The target is a TfoX N-terminal domain-containing protein from a Gemmatimonadota bacterium.

Target sequence: MGFLCLRVEEQFFATCDHRTGELMVKLPRERVQELIDGGSAHPFAPSGQVFREWALVPERDEQRWAGLMAEARSFMEGT

Starting nanobody, numbered sequentially along the chain: QVQLQESGGGLVQPGGSLRLSCAASGSSIRGYWLGWYRQPPGKQREWVATISNVGDILYADSVKGRFAISRDNAKNTVYLQMNDLKPEDTAVYYCNAQYFHTKSWGQGTQVTVSS

Predicted structure:
Amino acid sequence: MGFLCLRVEEQFFATCDHRTGELMVKLPRERVQELIDGGSAHPFAPSGQVFREWALVPERDEQRWAGLMAEARSFMEGT
Amino acid sequence: QVQLQESGGGLVQPGGSLRLSCAASGSSIRGYWLGWYRQPPGKQREWVATISNVGDILYADSVKGRFAISRDNAKNTVYLQMNDLKPEDTAVYYCNAQYFHTKSWGQGTQVTVSS
């Protein structure tokens, strides 16, 4: 899974699935909706109920993930 | 591979309380999304509550205000505190652990609310 996945595992606001390369990240509700509407993330709804501050990002991309992780860090530090 | 075992079910009168526990083994529950489901007699399994890996919680409307889900990662355990129990809460209660698209289930514990 490489360096990026290891960095994700050090953060409690994000998780990387090493088998699939998917990222789960905690972001502001509005940002999550933007990503979903733009087609770059899916809602996470383990029971059919959507957790609005969590985005499932299916495509591995080091630059995109780094940006999302920085956003998530800012969100957690401001809350 | 996480394995789950529920406990704490039983027979209780309406208005009573029970606390369910779900002990996990084989893997830490850290990073897992944990939940409780229930299957009433003759009905399909239905969702009750979910707690995220960081403590975000959602409840089914039918239990909101009466039930409380919690987790203790150090004890590798998830709990369901059930208060003000009603006959319609009678069901087999199942613990669930989810990691992305992979789900693990316990064997269930019976809760019976009867006057």
């Amino acid at each position: 899974m490489g360096f990026l996945c290891l960095r994700v595992e050090e953060q409690f606001f994000a998780t990387c699935d090493h088998r699939t390369g998917e990222l789960m990240v905690k972001l502001p509700r509005e940002r999550v909706q933007e990503l979903i509407d733009g087609g770059s993330a899916h809602p996470f709804a383990p029971s059919g109920q959507v957790f609005r501050e969590w985005a499932l990002v299916p495509e591995r991309d080091e630059q995109r993930w780094a940006g999302l992780m920085a956003e998530a860090r800012s969100f957690m530090e401001g809350t | 591979q996480v394995q789950l075992q529920e406990s704490g079910g039983g027979l209780v009168q309406p208005g009573g309380s029970l606390r369910l526990s779900c002990a996990a083994s084989g893997s830490s529950i850290r990073g897992y999304w944990l939940g409780w489901y229930r299957q009433p007699p003759g009905k399909q399994r239905e969702w009750v509550a979910t707690i995220s890996n960081v403590g975000d919680i959602l409840y089914a409307d039918s239990v909101k205000g009466r039930f409380a889900i919690s987790r203790d990662n150090a004890k590798n355990t998830v709990y369901l505190q059930m208060n003000d129990l009603k006959p319609e809460d009678t069901a087999v209660y199942y613990c669930n652990a989810q990691y992305f698209h992979t789900k693990s289930w316990g064997q269930g514990t019976q809760v019976t609310v009867s006057s």

All structures and binding effects described here are computed, and none has been measured.

## Mutant 1: Y99S and K103L

Both changes fall in the nanobody's CDR3. Tyr99 lies against the target's Thr15 and Asp17 and hydrogen-bonds to the Cys16 backbone, while Lys103 only grazes target Pro46. The mutant is predicted to bind far less strongly than the baseline, which is the starting design. No reliable pose emerges. Losing the aromatic ring is the likelier cause, though the changes are not separated.

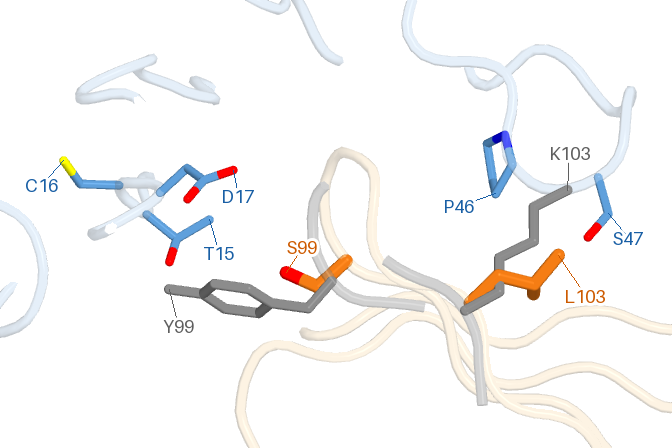
Y99S and K103L near target Thr15, Cys16, Asp17 and Pro46, with old side chains gray, new ones orange and target residues blue. Dashes in these pictures mark polar contacts in a single prediction; only those that persist from model to model count as bonds in the text.

## Mutant 2: F100S

Phe100, in CDR3, nestles among target Thr15, Cys16, Asp17, Glu22, Leu23, Met24 and Leu56. F100S yields a much looser predicted binder, with no dependable placement on the target. Serine cannot fill the space the ring occupied, which suggests that Phe100 is an anchor.

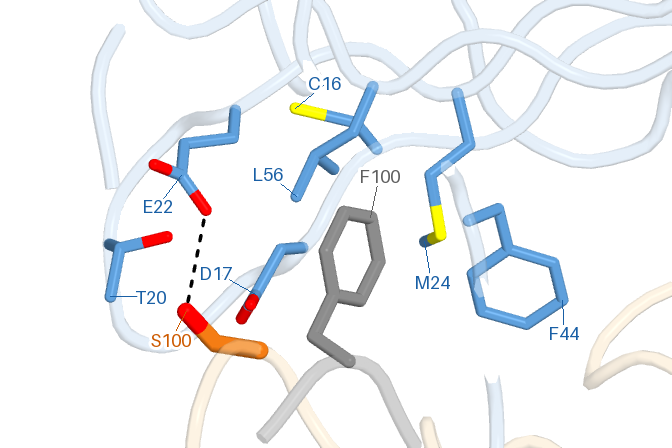
F100S among target Cys16, Asp17, Glu22, Met24 and Leu56.

## Mutant 3: F100K and K103Y

Lysine replaces the enclosed Phe100, and tyrosine replaces Lys103 at its glancing contact with target Pro46. Predicted affinity stands far below the baseline's, and the pose is uncertain. Despite the target's acidic Asp17 and Glu22 nearby, the site probably needs nonpolar bulk more than a positive charge, although K103Y may contribute.

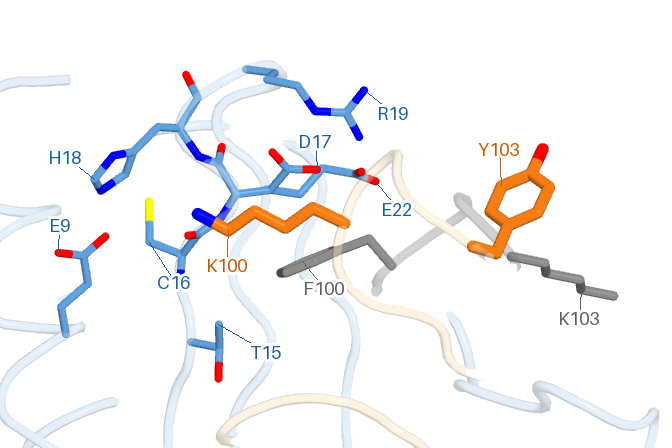
F100K and K103Y laid onto the baseline pose, with target Thr15, Cys16, Asp17 and Glu22.

## Mutant 4: T50Q and K103R

Thr50, in CDR2, rests against target Phe51, and Lys103 is at the rim near target Pro46. Carrying both changes, the modelled complex appears far less stable than the baseline and has no well-defined pose. Arginine keeps the charge at 103, so I would first suspect the longer glutamine of crowding Phe51.

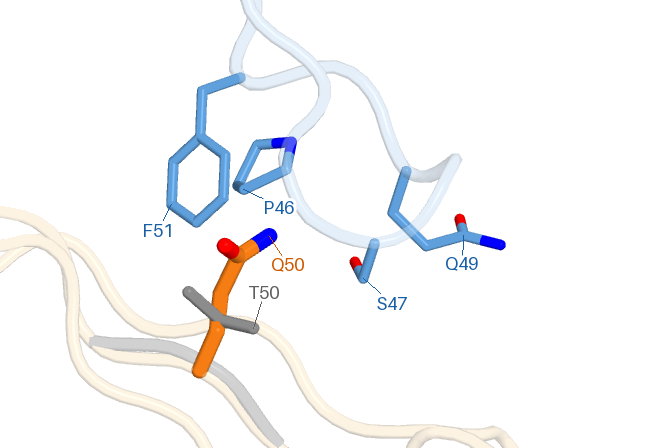
T50Q laid onto the baseline pose, beside target Pro46, Ser47, Gln49 and Phe51.

## Mutant 5: W33Y

Trp33, in CDR1, meets an aromatic cluster formed by target Phe44, Phe51 and Trp54. The mutant is expected to bind much less strongly than the baseline, and no convincing complex forms. Tyrosine is still aromatic, but its hydroxyl may be poorly accommodated in such nonpolar surroundings.

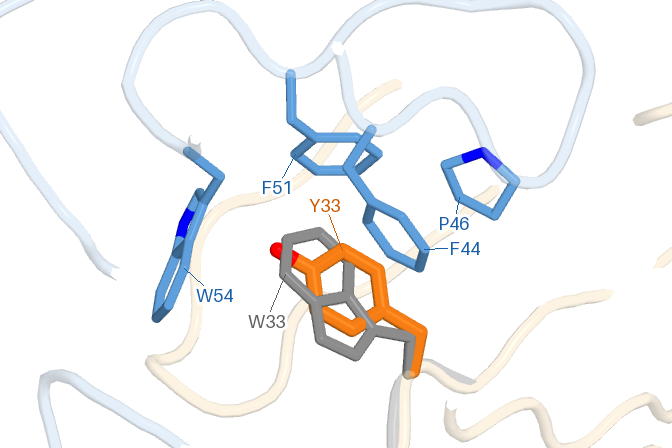
W33Y laid onto the baseline pose, facing target Phe44, Pro46, Phe51 and Trp54.

## Mutant 6: S52L and D56L

In CDR2, Ser52 just brushes target Phe51 and Trp54. Asp56 forms a salt bridge with target Lys26, hydrogen-bonds to Trp54 and contacts Phe51. The two leucines yield a far looser binder in the prediction, without a trustworthy pose. Leu52 may be too large, or Leu56 may suit the charged Lys26 poorly.

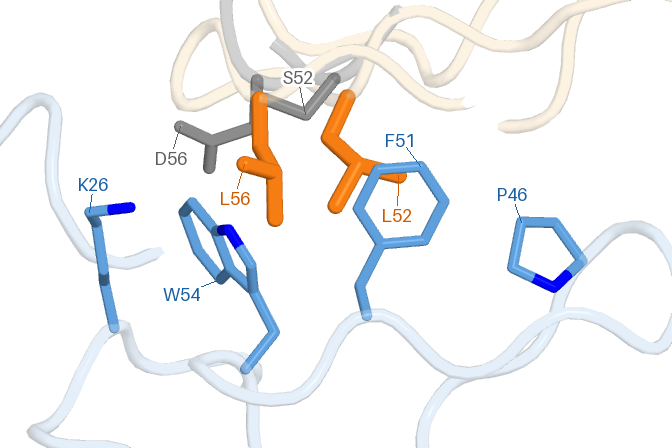
S52L and D56L laid onto the baseline pose, near target Lys26, Phe51 and Trp54.

## Mutant 7: D56F

Here only Asp56 changes, exchanging the partner of target Lys26 and Trp54 for an aromatic ring. Computed affinity stands far below the baseline's, and the binder finds no settled position. Even with target aromatics close by, a bulky hydrophobe seems ill suited to this spot beside a lysine.

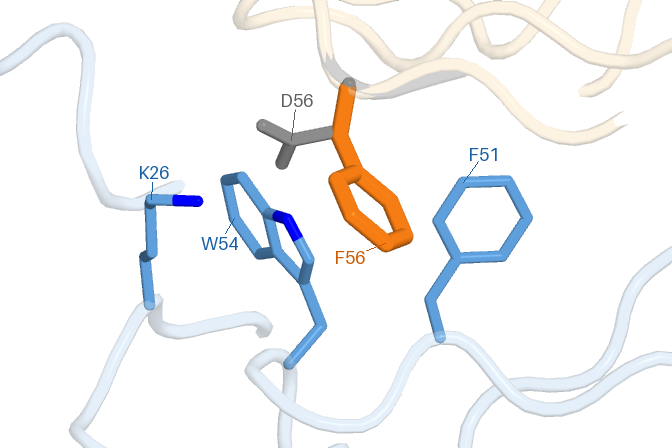
D56F laid onto the baseline pose, with target Lys26, Phe51 and Trp54.

## Mutant 8: T50L and K103R

Leucine replaces Thr50 against target Phe51, and arginine again replaces the peripheral Lys103. The predicted complex appears much less stable than the baseline, with no reliable pose. Polar and nonpolar replacements at 50 have fared alike, hinting at limited room, but both came with K103R, which could itself be responsible.

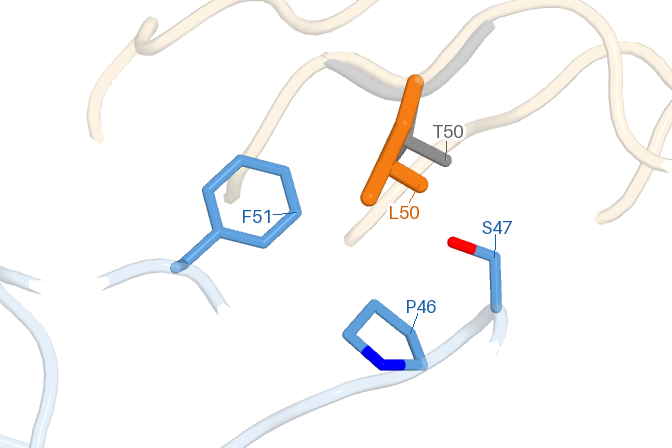
T50L laid onto the baseline pose, beside target Pro46, Ser47 and Phe51.

## Mutant 9: S52P and D56E

Proline replaces Ser52, which scarcely reaches target Phe51 and Trp54, and glutamate lengthens Asp56, the salt-bridge partner of target Lys26. The mutant is predicted to bind more strongly than the baseline and becomes the new one.

Pro52 now sits against Phe51 and Trp54, whereas Glu56 only skims Phe51 and loses the salt bridge and hydrogen bond. Elsewhere, binder Arg30 engages target Glu9 and the Gln11 backbone, binder Trp33 reaches target Met24, and binder Asn53 leaves Trp54. Proline plausibly supplies a compact nonpolar surface and stiffens the loop, though neither change is tested alone. The salt bridge is evidently dispensable in this setting.

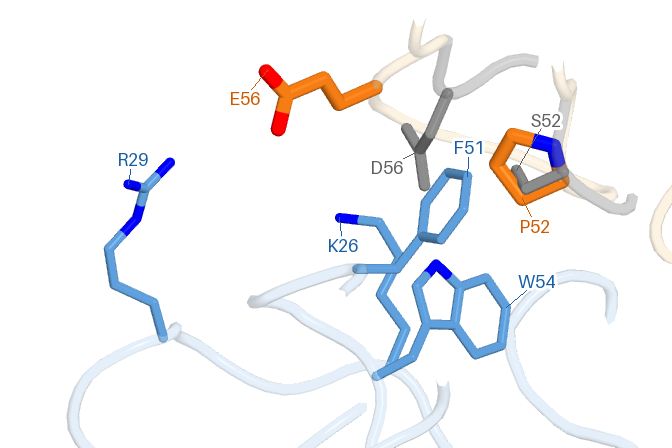
S52P and D56E near target Lys26, Phe51 and Trp54.

## Mutant 10: N53M

In the new baseline, Asn53 of CDR2 hydrogen-bonds to the backbone of target Phe12. N53M yields a tighter predicted binder and is carried forward.

Met53 spreads across target Phe12, Ala14, Thr15 and Trp54, and this flexible, nonpolar contact probably outweighs the lost hydrogen bond. Nearby, binder Pro52 and Val54 ease off target Trp54 and Met76, respectively, and binder Tyr99 trades its packing against target Thr15 for a hydrogen bond.

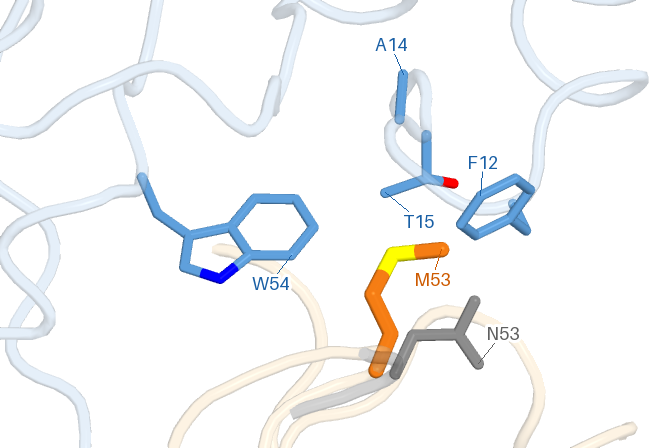
N53M among target Phe12, Ala14, Thr15 and Trp54.

## Mutant 11: G31Y and H101F

Gly31, in CDR1, lies just within reach of target Thr15, and His101, in CDR3, hydrogen-bonds to target Glu22. Predicted affinity after these changes stands below the baseline's.

Tyr31 contacts target Glu9 and Thr15 and bonds to the Glu9 backbone, but binder Arg30 loses its hold on Glu9 and Gln11. Phe101 touches target Leu56 and gives up the Glu22 bond. The new rings seem to cost more in existing polar contacts than they add.

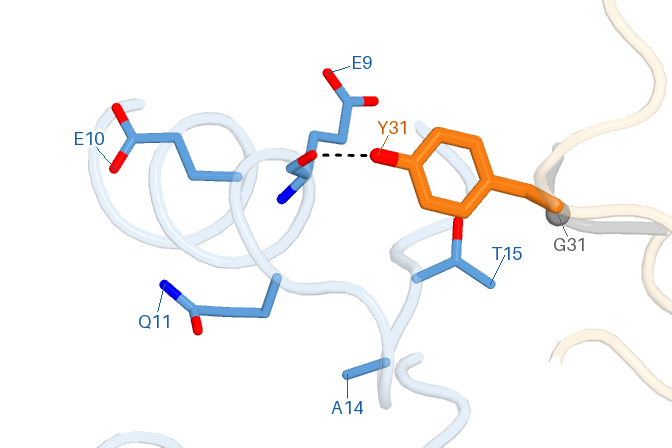
G31Y near target Glu9, Gln11, Ala14 and Thr15.

## Mutant 12: L58F and F100I

Leu58, in CDR2, leans on target Phe51, while Phe100 fills its site between target Thr15 and Leu56. Carrying these changes, the computed complex appears far less stable than the baseline.

Phe58 contacts target Gln49 instead of Phe51. Ile100 keeps target Thr15, Cys16, Asp17 and Met24 but misses Glu22, Leu23 and Leu56. Being hydrophobic is probably not enough at 100 without the ring's reach, though L58F may share the blame.

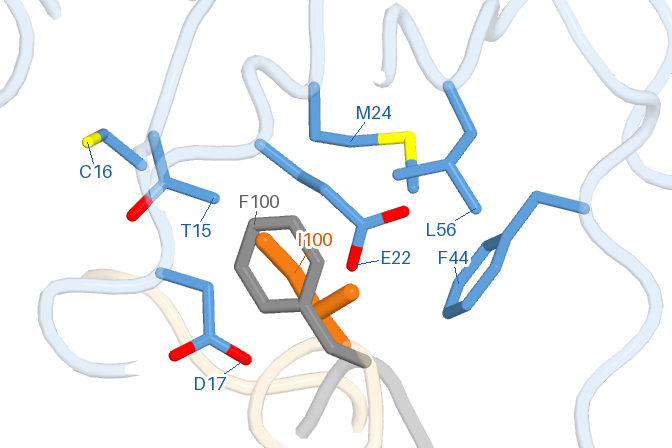
F100I among target Thr15, Cys16, Asp17, Glu22, Met24 and Leu56.

## Mutant 13: R30H and Q98L

Arg30, in CDR1, lies along target Glu9 and hydrogen-bonds to the backbones of Glu9, Gln11 and Ala14. Gln98, in CDR3, contacts target Pro46. The mutant is expected to bind far less strongly than the baseline, and its pose is unresolved. Histidine is likely too short to reproduce arginine's network, but the effect of Leu98 cannot be separated.

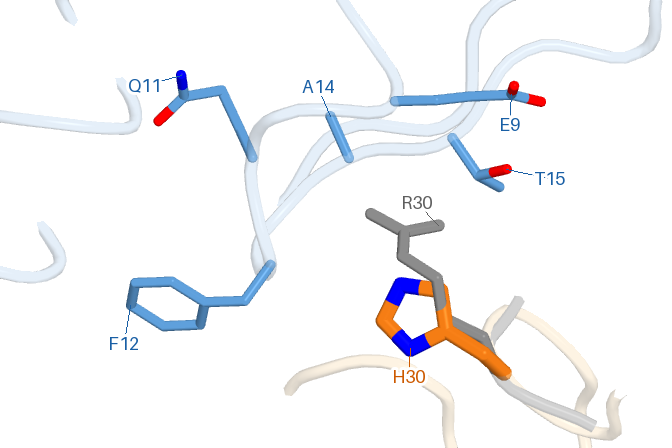
R30H laid onto the baseline pose, near target Glu9, Gln11, Phe12 and Ala14.

## Mutant 14: G31S and G55K

Gly31 of CDR1 and Gly55 of CDR2 make only faint contact with target Thr15 and Lys26, respectively. Replacing both yields a much looser predicted binder.

Neither new side chain engages the target any further. Amid other shifts, binder Arg30 loses its packing against target Glu9 and its bond to Ala14, and binder Val54 leaves target Phe12. These contacts hardly explain so large a drop. The loops may need glycine's flexibility, or Lys55 may be repelled by target Lys26.

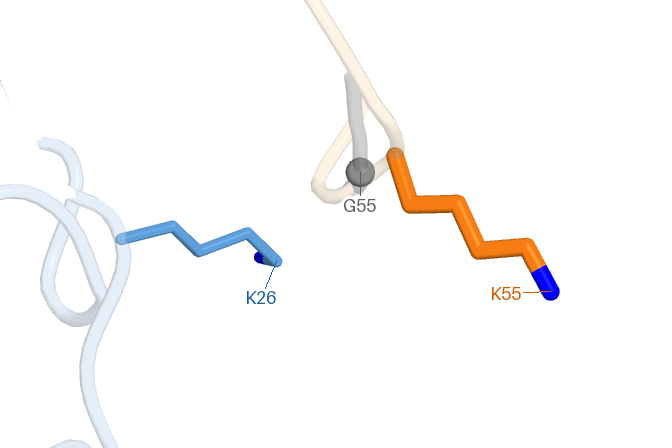
G55K beside target Lys26.

## Mutant 15: W33F and Y99F

Trp33 now contacts target Met24, Phe44, Pro46, Phe51 and Trp54. Tyr99 hydrogen-bonds to target Thr15 and the Cys16 backbone and rests on Asp17. With phenylalanine at both positions, predicted affinity stands above the baseline's, and this mutant takes its place.

Phe33 keeps only the aromatic partners and Phe99 only Asp17, while binder Val54 regains target Met76 and binder Arg30 loses its bond to target Ala14. A mostly shorter set of contacts does not readily explain the gain, and neither change can claim it alone. Both rings may simply fit better without polar groups to satisfy, consistent with the earlier result for Tyr33.

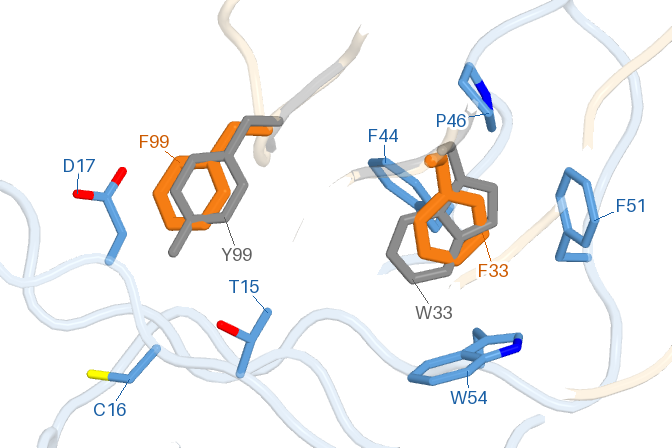
W33F and Y99F with target Thr15, Cys16, Asp17, Phe44, Phe51 and Trp54.

## Mutant 16: L58K

Leu58 lies against target Gln49 and Phe51 in this baseline. Carrying L58K, the modelled complex appears about as stable as the baseline, so leucine stays. Lys58 keeps Phe51 and lets go of Gln49. Its aliphatic stem can presumably stand in for leucine while the charge points toward solvent.

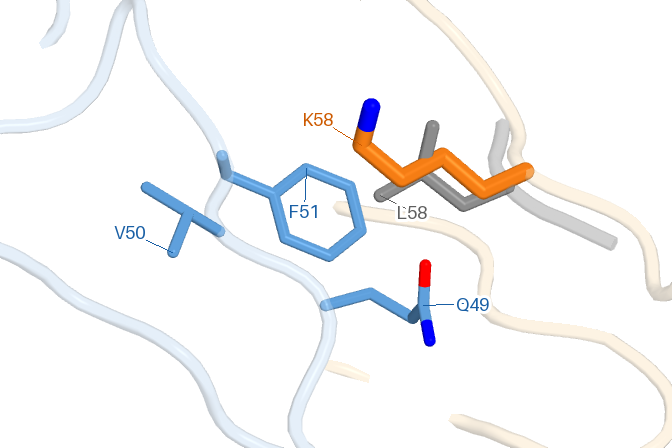
L58K near target Gln49, Val50 and Phe51.

## Mutant 17: F33V and F99L

Phe33 meets target Phe44, Phe51 and Trp54, and Phe99 covers target Asp17. With aliphatic side chains at both positions, the mutant is predicted to bind far less strongly than the baseline.

Val33 reaches only Phe44, and Leu99 merely grazes target Thr15. A new backbone hydrogen bond from binder Val54 to target Trp54 does not compensate. At least one of the positions appears to need a ring's broad face.

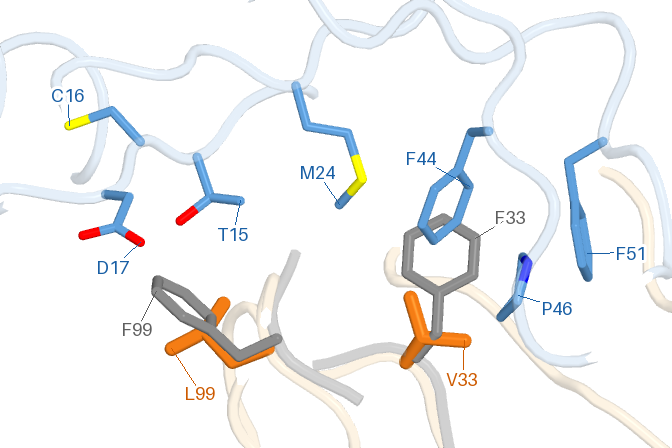
F33V and F99L with target Thr15, Asp17, Phe44 and Phe51.

## What the target wants

The best design is mutant 15, which carries W33F, S52P, N53M, D56E and Y99F. It has a confidently modelled interface and is predicted to bind far more strongly than the starting nanobody.

Final sequence: QVQLQESGGGLVQPGGSLRLSCAASGSSIRGYFLGWYRQPPGKQREWVATIPMVGEILYADSVKGRFAISRDNAKNTVYLQMNDLKPEDTAVYYCNAQFFHTKSWGQGTQVTVSS

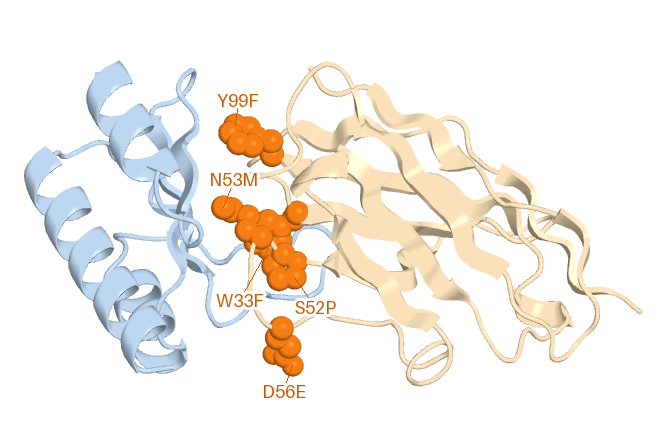
The final complex, with the target pale blue, the binder pale orange and side chains that differ from the start as orange spheres.

The predictions favor aromatic anchors on the binder. Phe100 fills the site lined by target Cys16, Met24 and Leu56, Phe99 covers target Asp17, and Phe33 faces target Phe44, Phe51 and Trp54. Around those target aromatics they favor a nonpolar CDR2, with compact Pro52, flexible Met53 and Val54, and the small Thr50 retained. Binder position 58 accepts either leucine or lysine.

At the edges, the favored designs keep binder Arg30 for the backbone of target Glu9 and Gln11, His101 for target Glu22, and Lys103 for the backbone of target Pro46. They also keep an acidic residue at 56, even without its salt bridge, and glycines at 31 and 55.

The predictions most directly disfavor serine at binder position 100, tyrosine at 33 and phenylalanine at 56. On the weaker evidence of paired changes, they also argue against non-aromatic side chains at 33, 99 or 100, larger ones at 50, and added bulk that displaces Arg30.